An aspartate, set among other acidic residues and small hydrophobic ones, lay at the heart of the site on the target, the TetR transcriptional regulator CgmR-like C-terminal domain-containing protein from Acidovorax sp. Leaf78.

Target sequence: MWPIMSMAMLMARQHPQLPPLAAAPARATDAVFEDFLSDFRVHFDESLATEPAGAAQHIRAYVRALCGSVMADGGHQANHARAALQHPEYLAMWSEFIDELFAQDTVEPQVMLVCRYATGGLWYALLLGHAAPASDLQSLGEFLLALTVARE

Starting minibinder, 63 residues: SKSPEEIHREKVLTVLKKIKAAFKNKGIEMTADQYERGAELAVELVESGKFDITDDEIVEALR

Backbone model:
């Protein structure tokens, strides 16, 4: 069905479905994920605030936050993401967040797929302990952003 | 108004951010294992009420 899929989605499919998260006091694993999400949301909100309204504004803000966040923190953000997203329930929640974010935009289906899978590949590389050079992350981000402009 | 559970969660997150800052201030990159053990430490510190831990003590605890 899907010969190419994000590595985050592939990792989630290798694990049994986990019980729903409870509204209990924070456990250590919950705290790692909530902290990771909080940090990423700061960068995403900052990027979104600077994006003009448009058909791709959320995808563009996501690409900027992802590529810029990793570049700004060096290996720190990579190790944080690895700790948070190695857990299948949080990887699934992260995937749902991305799905909802992308669903707010209207771009050509091929642009949607390229952006989703390219950024998914970055997360998969981080989970494997492979850090892309900062120049490659910047170049990929600029390429993805350029793809979204053709639709505006 | 915030529930006691929300207050506890916010305290744990605040302490975890302090733990991350301790490593960053000393120029030490946290491993994924140290992030997980750091979160466990944050829970313990909040539950014990011990908030006066120093950057050096944090890094040593998670060595």
């Amino acid at each position: 069905m899907w010969p190419i899929m994000s590595m985050a989605m592939l990792m989630a499919r290798q694990h049994p479905q986990l019980p729903p998260l409870a509204a209990a006091p924070a456990r250590a694993t919950d705290a790692v994920f909530e902290d990771f999400l909080s940090d990423f949301r700061v960068h995403f909100d900052e990027s979104l605030a600077t994006e003009p309204a448009g058909a791709a504004q959320h995808i563009r803000a996501y690409v900027r936050a992802l590529c810029g966040s990793v570049m700004a923190d060096g290996g720190h953000q990579a190790n944080h993401a690895r700790a948070a997203l190695q857990h299948p329930e949080y990887l699934a929640m992260w995937s749902e967040f991305i799905d909802e974010l992308f669903a707010q935009d209207t771009v050509e289906p091929q642009v949607m797929l390229v952006c989703r899978y390219a950024t998914g590949g970055l997360w998969y590389a981080l989970l494997l302990g492979h850090a892309a050079p900062a120049s490659d992350l910047q170049s990929l981000g600029e390429f993805l952003l350029a793809l979204t402009v053709a639709r505006e | 108004s915030k529930s006691p559970e929300e207050i506890h969660r916010e305290k744990v997150l605040t302490v975890l951010k302090k733990i991350k800052a301790a490593f960053k201030n000393k120029g030490i990159e946290m491993t994924a294992d140290q992030y997980e053990r750091g979160a466990e430490l944050a829970v313990e510190l909040v539950e014990s009420g011990k908030f006066d831990i120093t950057d050096d003590e944090i890094v040593e605890a998670l060595r």

The binder's first helix faced that aspartate, Asp35, while a loop and the second helix reached the target's Asn79, His80 and Ala83. All structures were computed, as was every verdict on whether binding rose, fell or held; nothing was measured. Each step altered the baseline, the best design so far.

Step 1 was Y35F, at a binder tyrosine resting against the target's His80 and Ala83. Now, when it came to Y35F, predicted binding stayed about where it was. Phenylalanine kept those contacts and added the target's His76 and Asn79, suggesting that the hydroxyl was dispensable.

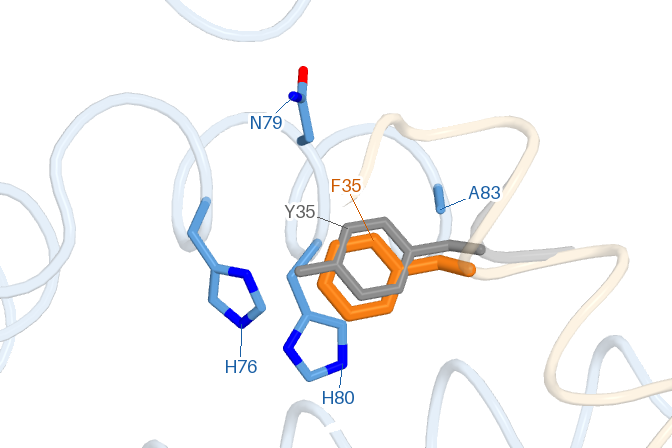
Y35F beside the target's His76, Asn79, His80 and Ala83, with the old side chain gray, the new one orange and target residues blue. The close-ups each come from a single predicted structure, whose polar contacts are dashed; only those that persist from model to model count as bonds in the text.

Step 2, R9K, replaced a first-helix arginine that touched the target's Ala26 and formed a salt bridge with Glu34. Under R9K, computed binding was essentially unaffected. The pose shifted, but lysine kept the bridge, so either positive side chain seemed to serve.

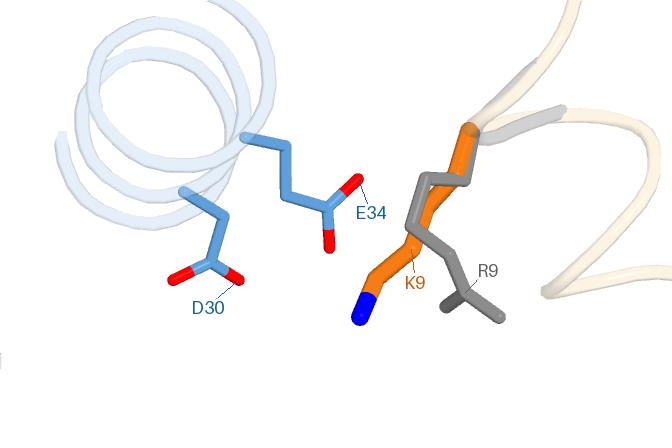
R9K near the target's Asp30 and Glu34, with the old binder laid onto the new pose.

Step 3, Y35W, enlarged the ring lying against the target's His80 and Ala83. Following Y35W, the target was predicted to be bound about as well as by the baseline. Tryptophan kept both contacts and reached Asn79, while a shift in pose cost some packing elsewhere. The extra bulk apparently fitted without net benefit.

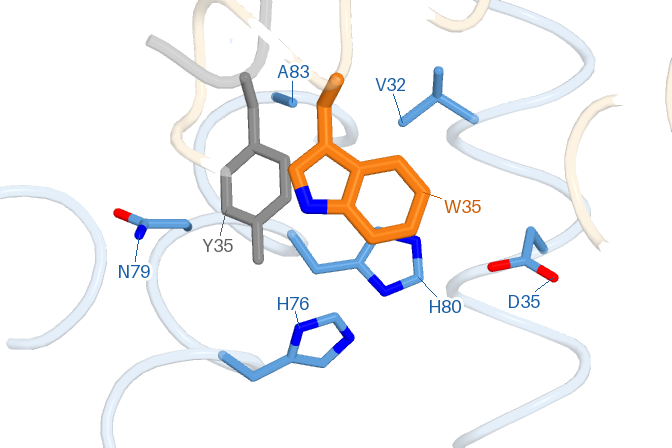
Y35W with the target's Val32, Asp35, His76, Asn79, His80 and Ala83.

Step 4 combined L13Y, K17F and T31Y. The binder's Leu13 had touched the target's Ala31, Glu34 and Asp35, Lys17 had bridged to Asp35 and Asp39, and loop residue Thr31 had grazed Asn79. For this trio, predicted binding got far worse. No reliable pose emerged. Lost charge pairing or crowding could be responsible, but no single change could be blamed.

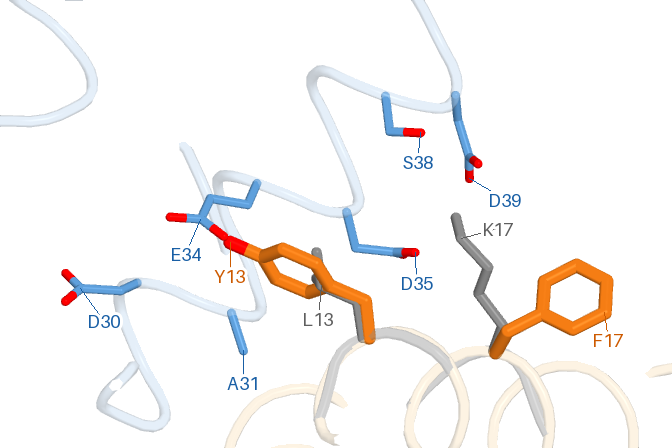
L13Y and K17F, laid onto the earlier pose, near the target's Ala31, Glu34, Asp35 and Asp39.

Step 5, Y35R, put a positive charge in place of the ring against the target's His80 and Ala83. Under Y35R, modelled binding was far worse, and the binder could not be placed with confidence. Since phenylalanine and tryptophan were tolerated, this patch probably wanted a broad aromatic face.

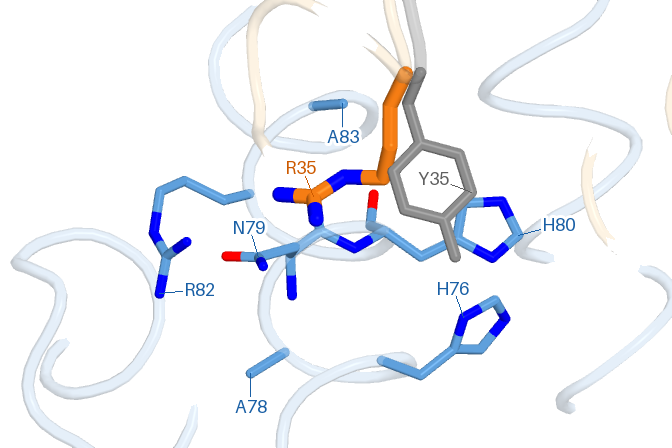
Y35R, laid onto the earlier pose, near the target's His76, Asn79, His80, Arg82 and Ala83.

Step 6, L13H, replaced the leucine lying across the target's Ala31, Glu34 and Asp35. Following L13H, predicted binding roughly matched the baseline's. Histidine made a hydrogen bond to Asp35, but the binder's Lys17 lost its bridge to that residue, so gain and loss may have cancelled.

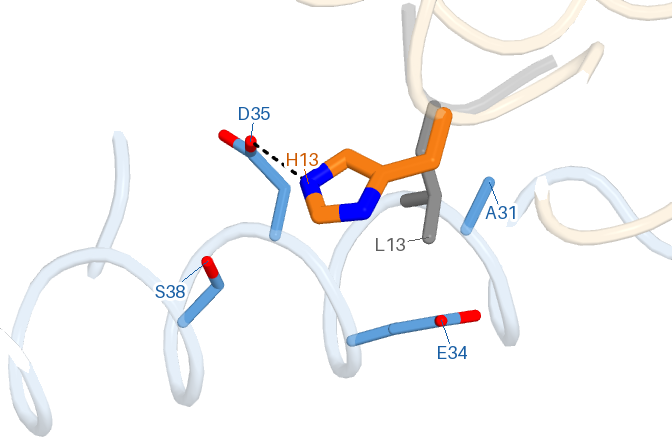
L13H with the target's Ala31, Glu34, Asp35 and Ser38.

Step 7 was E36L, at a second-helix glutamate that touched the target's Ala83 and hydrogen-bonded to Gln86. When it came to E36L, predicted binding got better, and this became the baseline. Leucine kept the Ala83 contact without the hydrogen bond. Elsewhere, the binder's Glu47 gained a salt bridge to the target's Arg27, while Glu40 left Ala28. A hydrophobic side chain likely suited alanine's methyl group better than a charged one.

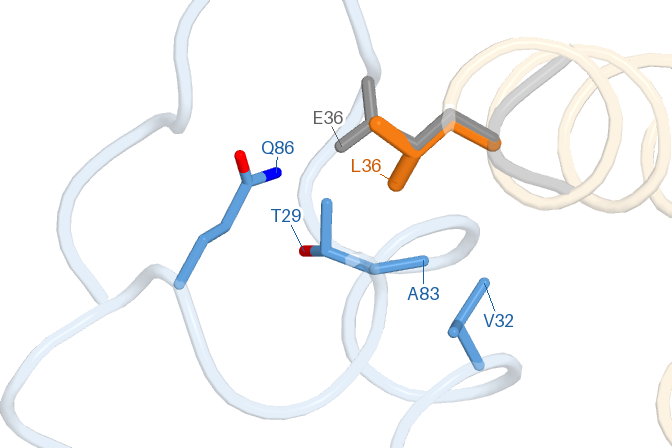
E36L near the target's Thr29, Val32, Ala83 and Gln86, with the old binder laid onto the new pose.

Step 8, L16K, changed a first-helix leucine nestled against the target's Ala31, Val32 and Asp35. Under L16K, computed binding was far worse, with no dependable pose. Despite the nearby aspartate, burying a charge against alanine and valine was probably too costly.

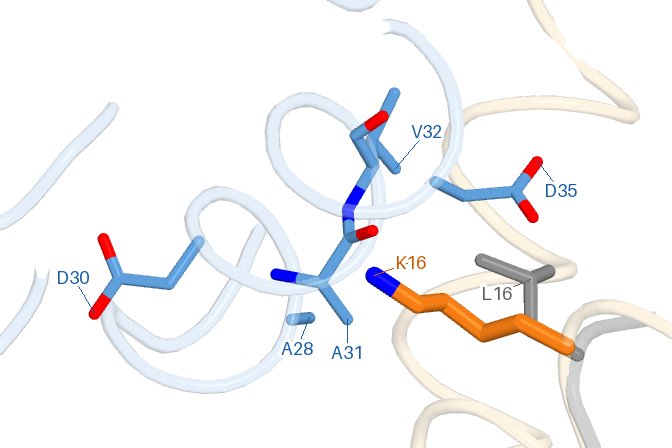
L16K, laid onto the earlier pose, near the target's Ala31, Val32 and Asp35.

Step 9, H8F, replaced a first-helix histidine that now leaned on the target's Arg27. Following H8F, the target was predicted to be bound better than by the baseline, and the change was kept. Phenylalanine met the same arginine, and the binder's Glu40 regained the target's Ala28. A nonpolar ring may lie more favorably along arginine's long side chain.

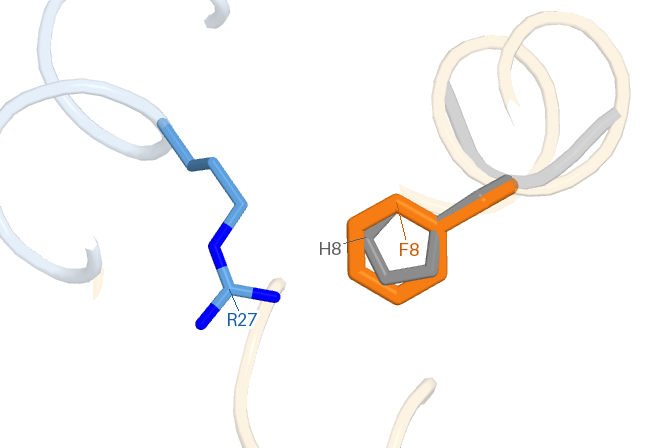
H8F beside the target's Arg27, with the old binder laid onto the new pose.

Step 10 joined K20Y, Y35S and K50F. The binder's Lys20 had bridged to the target's Asp35 and Asp39, Tyr35 had covered His80 and Ala83, and Lys50 had no stable contact. With these together, predicted binding got far worse. No trustworthy pose was found, plausibly because the salt bridges and the ring vanished at once.

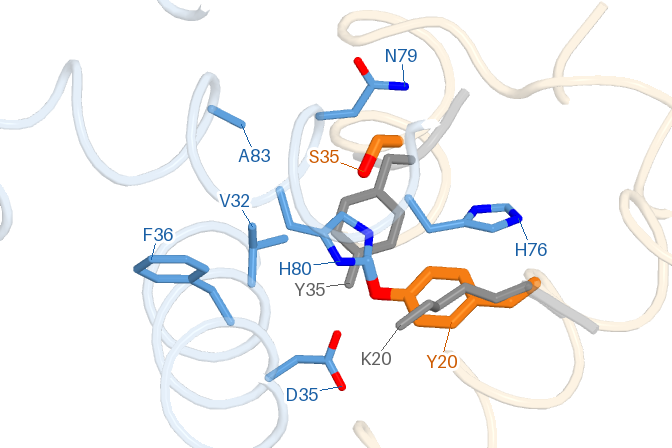
Y35S and K20Y with the target's Val32, Asp35, Asn79, His80 and Ala83.

Step 11 made L13V, T14I and E29L. The binder's Leu13 had contacted the target's Ala31, Glu34 and Asp35, Thr14 had no lasting contact, and Glu29 only brushed Asn79. Under these changes, modelled binding was better, and all three were carried forward. Val13 kept the leucine's partners, Ile14 stayed off the target, and Leu29 settled against Gly75 and His76. The binder's Arg9, Val12 and Leu16 also gained contacts with Asp30, Ala31 and Val32, respectively, though Leu16 left Ala31 and Glu40 left Ala28. Snugger packing may explain the gain, but no change was isolated.

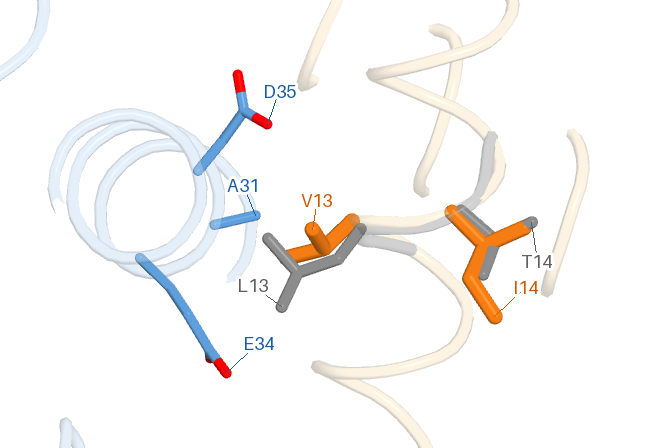
L13V and T14I near the target's Ala31, Glu34 and Asp35, with the old binder laid onto the new pose.

Step 12, L36D, put an acid in place of the leucine against the target's Ala83. Following L36D, predicted binding fell below the baseline's. Aspartate hydrogen-bonded to Gln86 but gave up Ala83, and the binder's Lys17 lost a hydrogen bond to the target's Ser38. Again, nonpolar contact seemed worth more here than a bond to Gln86.

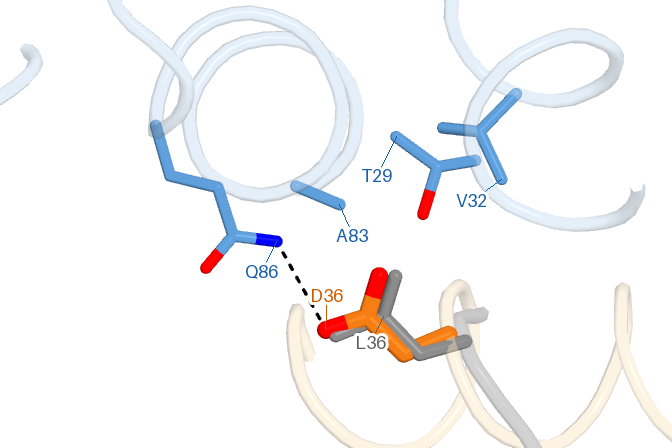
L36D with the target's Thr29, Val32, Ala83 and Gln86.

Step 13, E47D, shortened the binder glutamate paired with the target's Arg27. As for E47D, computed binding stayed about where it was. Aspartate kept the salt bridge, suggesting that either length could reach the flexible arginine.

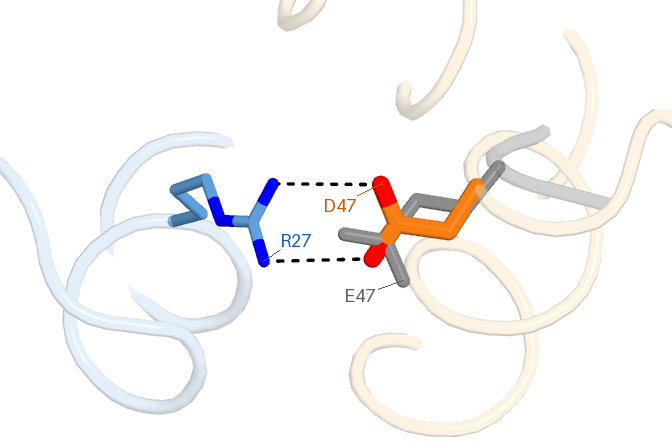
E47D beside the target's Arg27.

Step 14 combined F8H, L16M and Y35H. The binder's Phe8 had rested on the target's Arg27, Leu16 on Val32 and Asp35, and Tyr35 on Asn79, His80 and Ala83. Under this set, predicted binding was worse. Met16 and His35 kept their predecessors' contacts, with Met16 adding Ala31, but His8 no longer held Arg27, and the binder's Arg9, Val12 and Val13 each lost some packing. Undoing H8F probably contributed, although the other changes may have too.

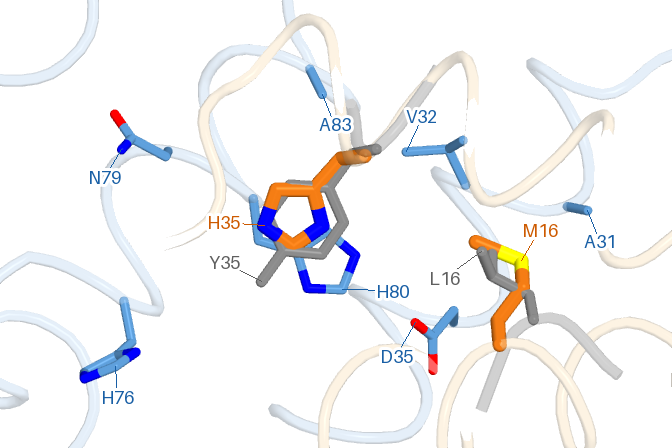
Y35H and L16M with the target's Ala31, Val32, Asp35, Asn79, His80 and Ala83.

Step 15, L36A, trimmed the leucine touching the target's Ala83. Following L36A, the target was predicted to be bound worse than by the baseline. Alanine made no persistent contact, so removing the charge at this position was apparently not enough: the side chain also needed reach.

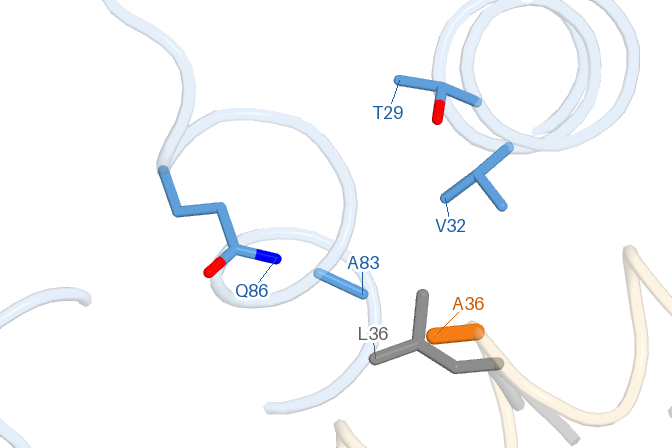
L36A with the target's Thr29, Val32, Ala83 and Gln86.

Step 16 made V13T, L29Q and V43D. The binder's Val13 had met the target's Ala31, Glu34 and Asp35, Leu29 had met Gly75 and His76, and Val43 had met Arg27 and Ala28. When it came to these changes, modelled binding got far worse. Thr13 merely grazed Glu34, Gln29 kept only His76, and Asp43 traded its packing for a salt bridge to Arg27. Neighboring first-helix contacts also loosened. The new bridge seemingly could not repay the combined loss of nonpolar contact.

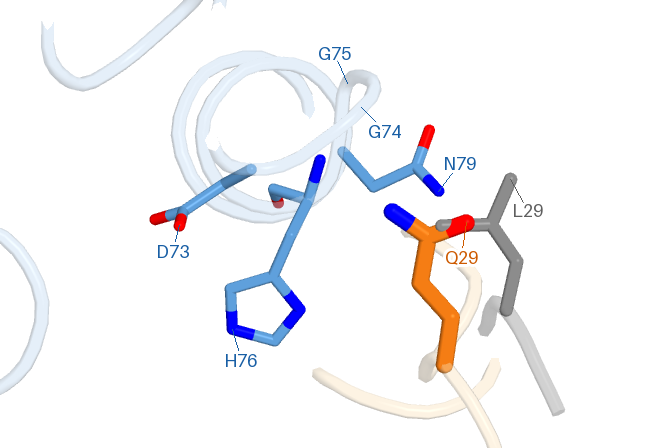
L29Q with the target's Gly74, Gly75, His76 and Asn79.

Step 17 joined R9D, A32H and A39I. The binder's Arg9 had touched the target's Asp30 and bridged to Glu34, while Ala32 and Ala39 sat against Ala83 and Ala28, respectively. Under this combination, predicted binding was far worse, and no credible pose remained. An acid facing acids could have been repelled, and the larger side chains could have clashed, but these effects were not separated.

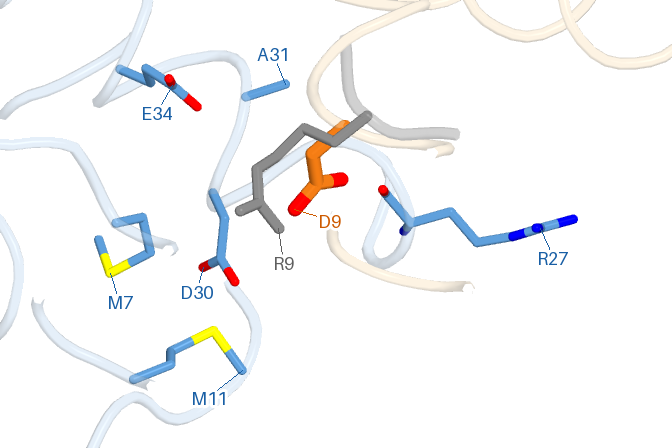
R9D with the target's Arg27, Asp30, Ala31 and Glu34.

The best design was therefore the one from step 11, carrying H8F, L13V, T14I, E29L and E36L. It was predicted to bind far better than the start, with a confidently modelled interface.

Final sequence: SKSPEEIFREKVVIVLKKIKAAFKNKGILMTADQYLRGAELAVELVESGKFDITDDEIVEALR

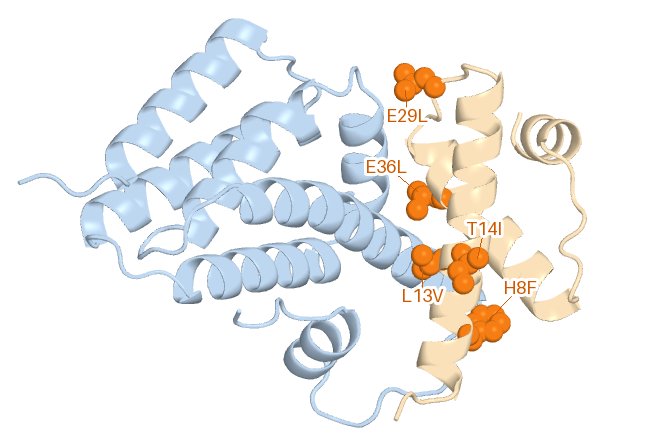
The final complex, with the target pale blue, the binder pale orange and side chains that differ from the start as orange spheres.

For this target, the predictions favored a hydrophobic center flanked by complementary charges. The clearest preferences in the binder were phenylalanine at position 8 against the target's Arg27, leucine at 16 against Val32, an aromatic such as tyrosine, phenylalanine or tryptophan at 35 against His80 and Ala83, and leucine at 36 against Ala83. The binder's Val13 and Leu29 were favored only as part of a group.

Around that center, the favored design kept arginine at 9, where lysine also served, for the target's Glu34, lysines at 17 and 20 for Asp35 and Asp39, and an acid at 47 for Arg27. The backbone of its Met30 hydrogen-bonded to the target's Asn79. The predictions argued against lysine at 16, arginine at 35, and an acid or a very short side chain at 36. With less certainty, because the changes came in groups, they also disfavored removing the positive charges, enlarging the alanines at 32 and 39, and making positions 13, 29 and 43 polar together.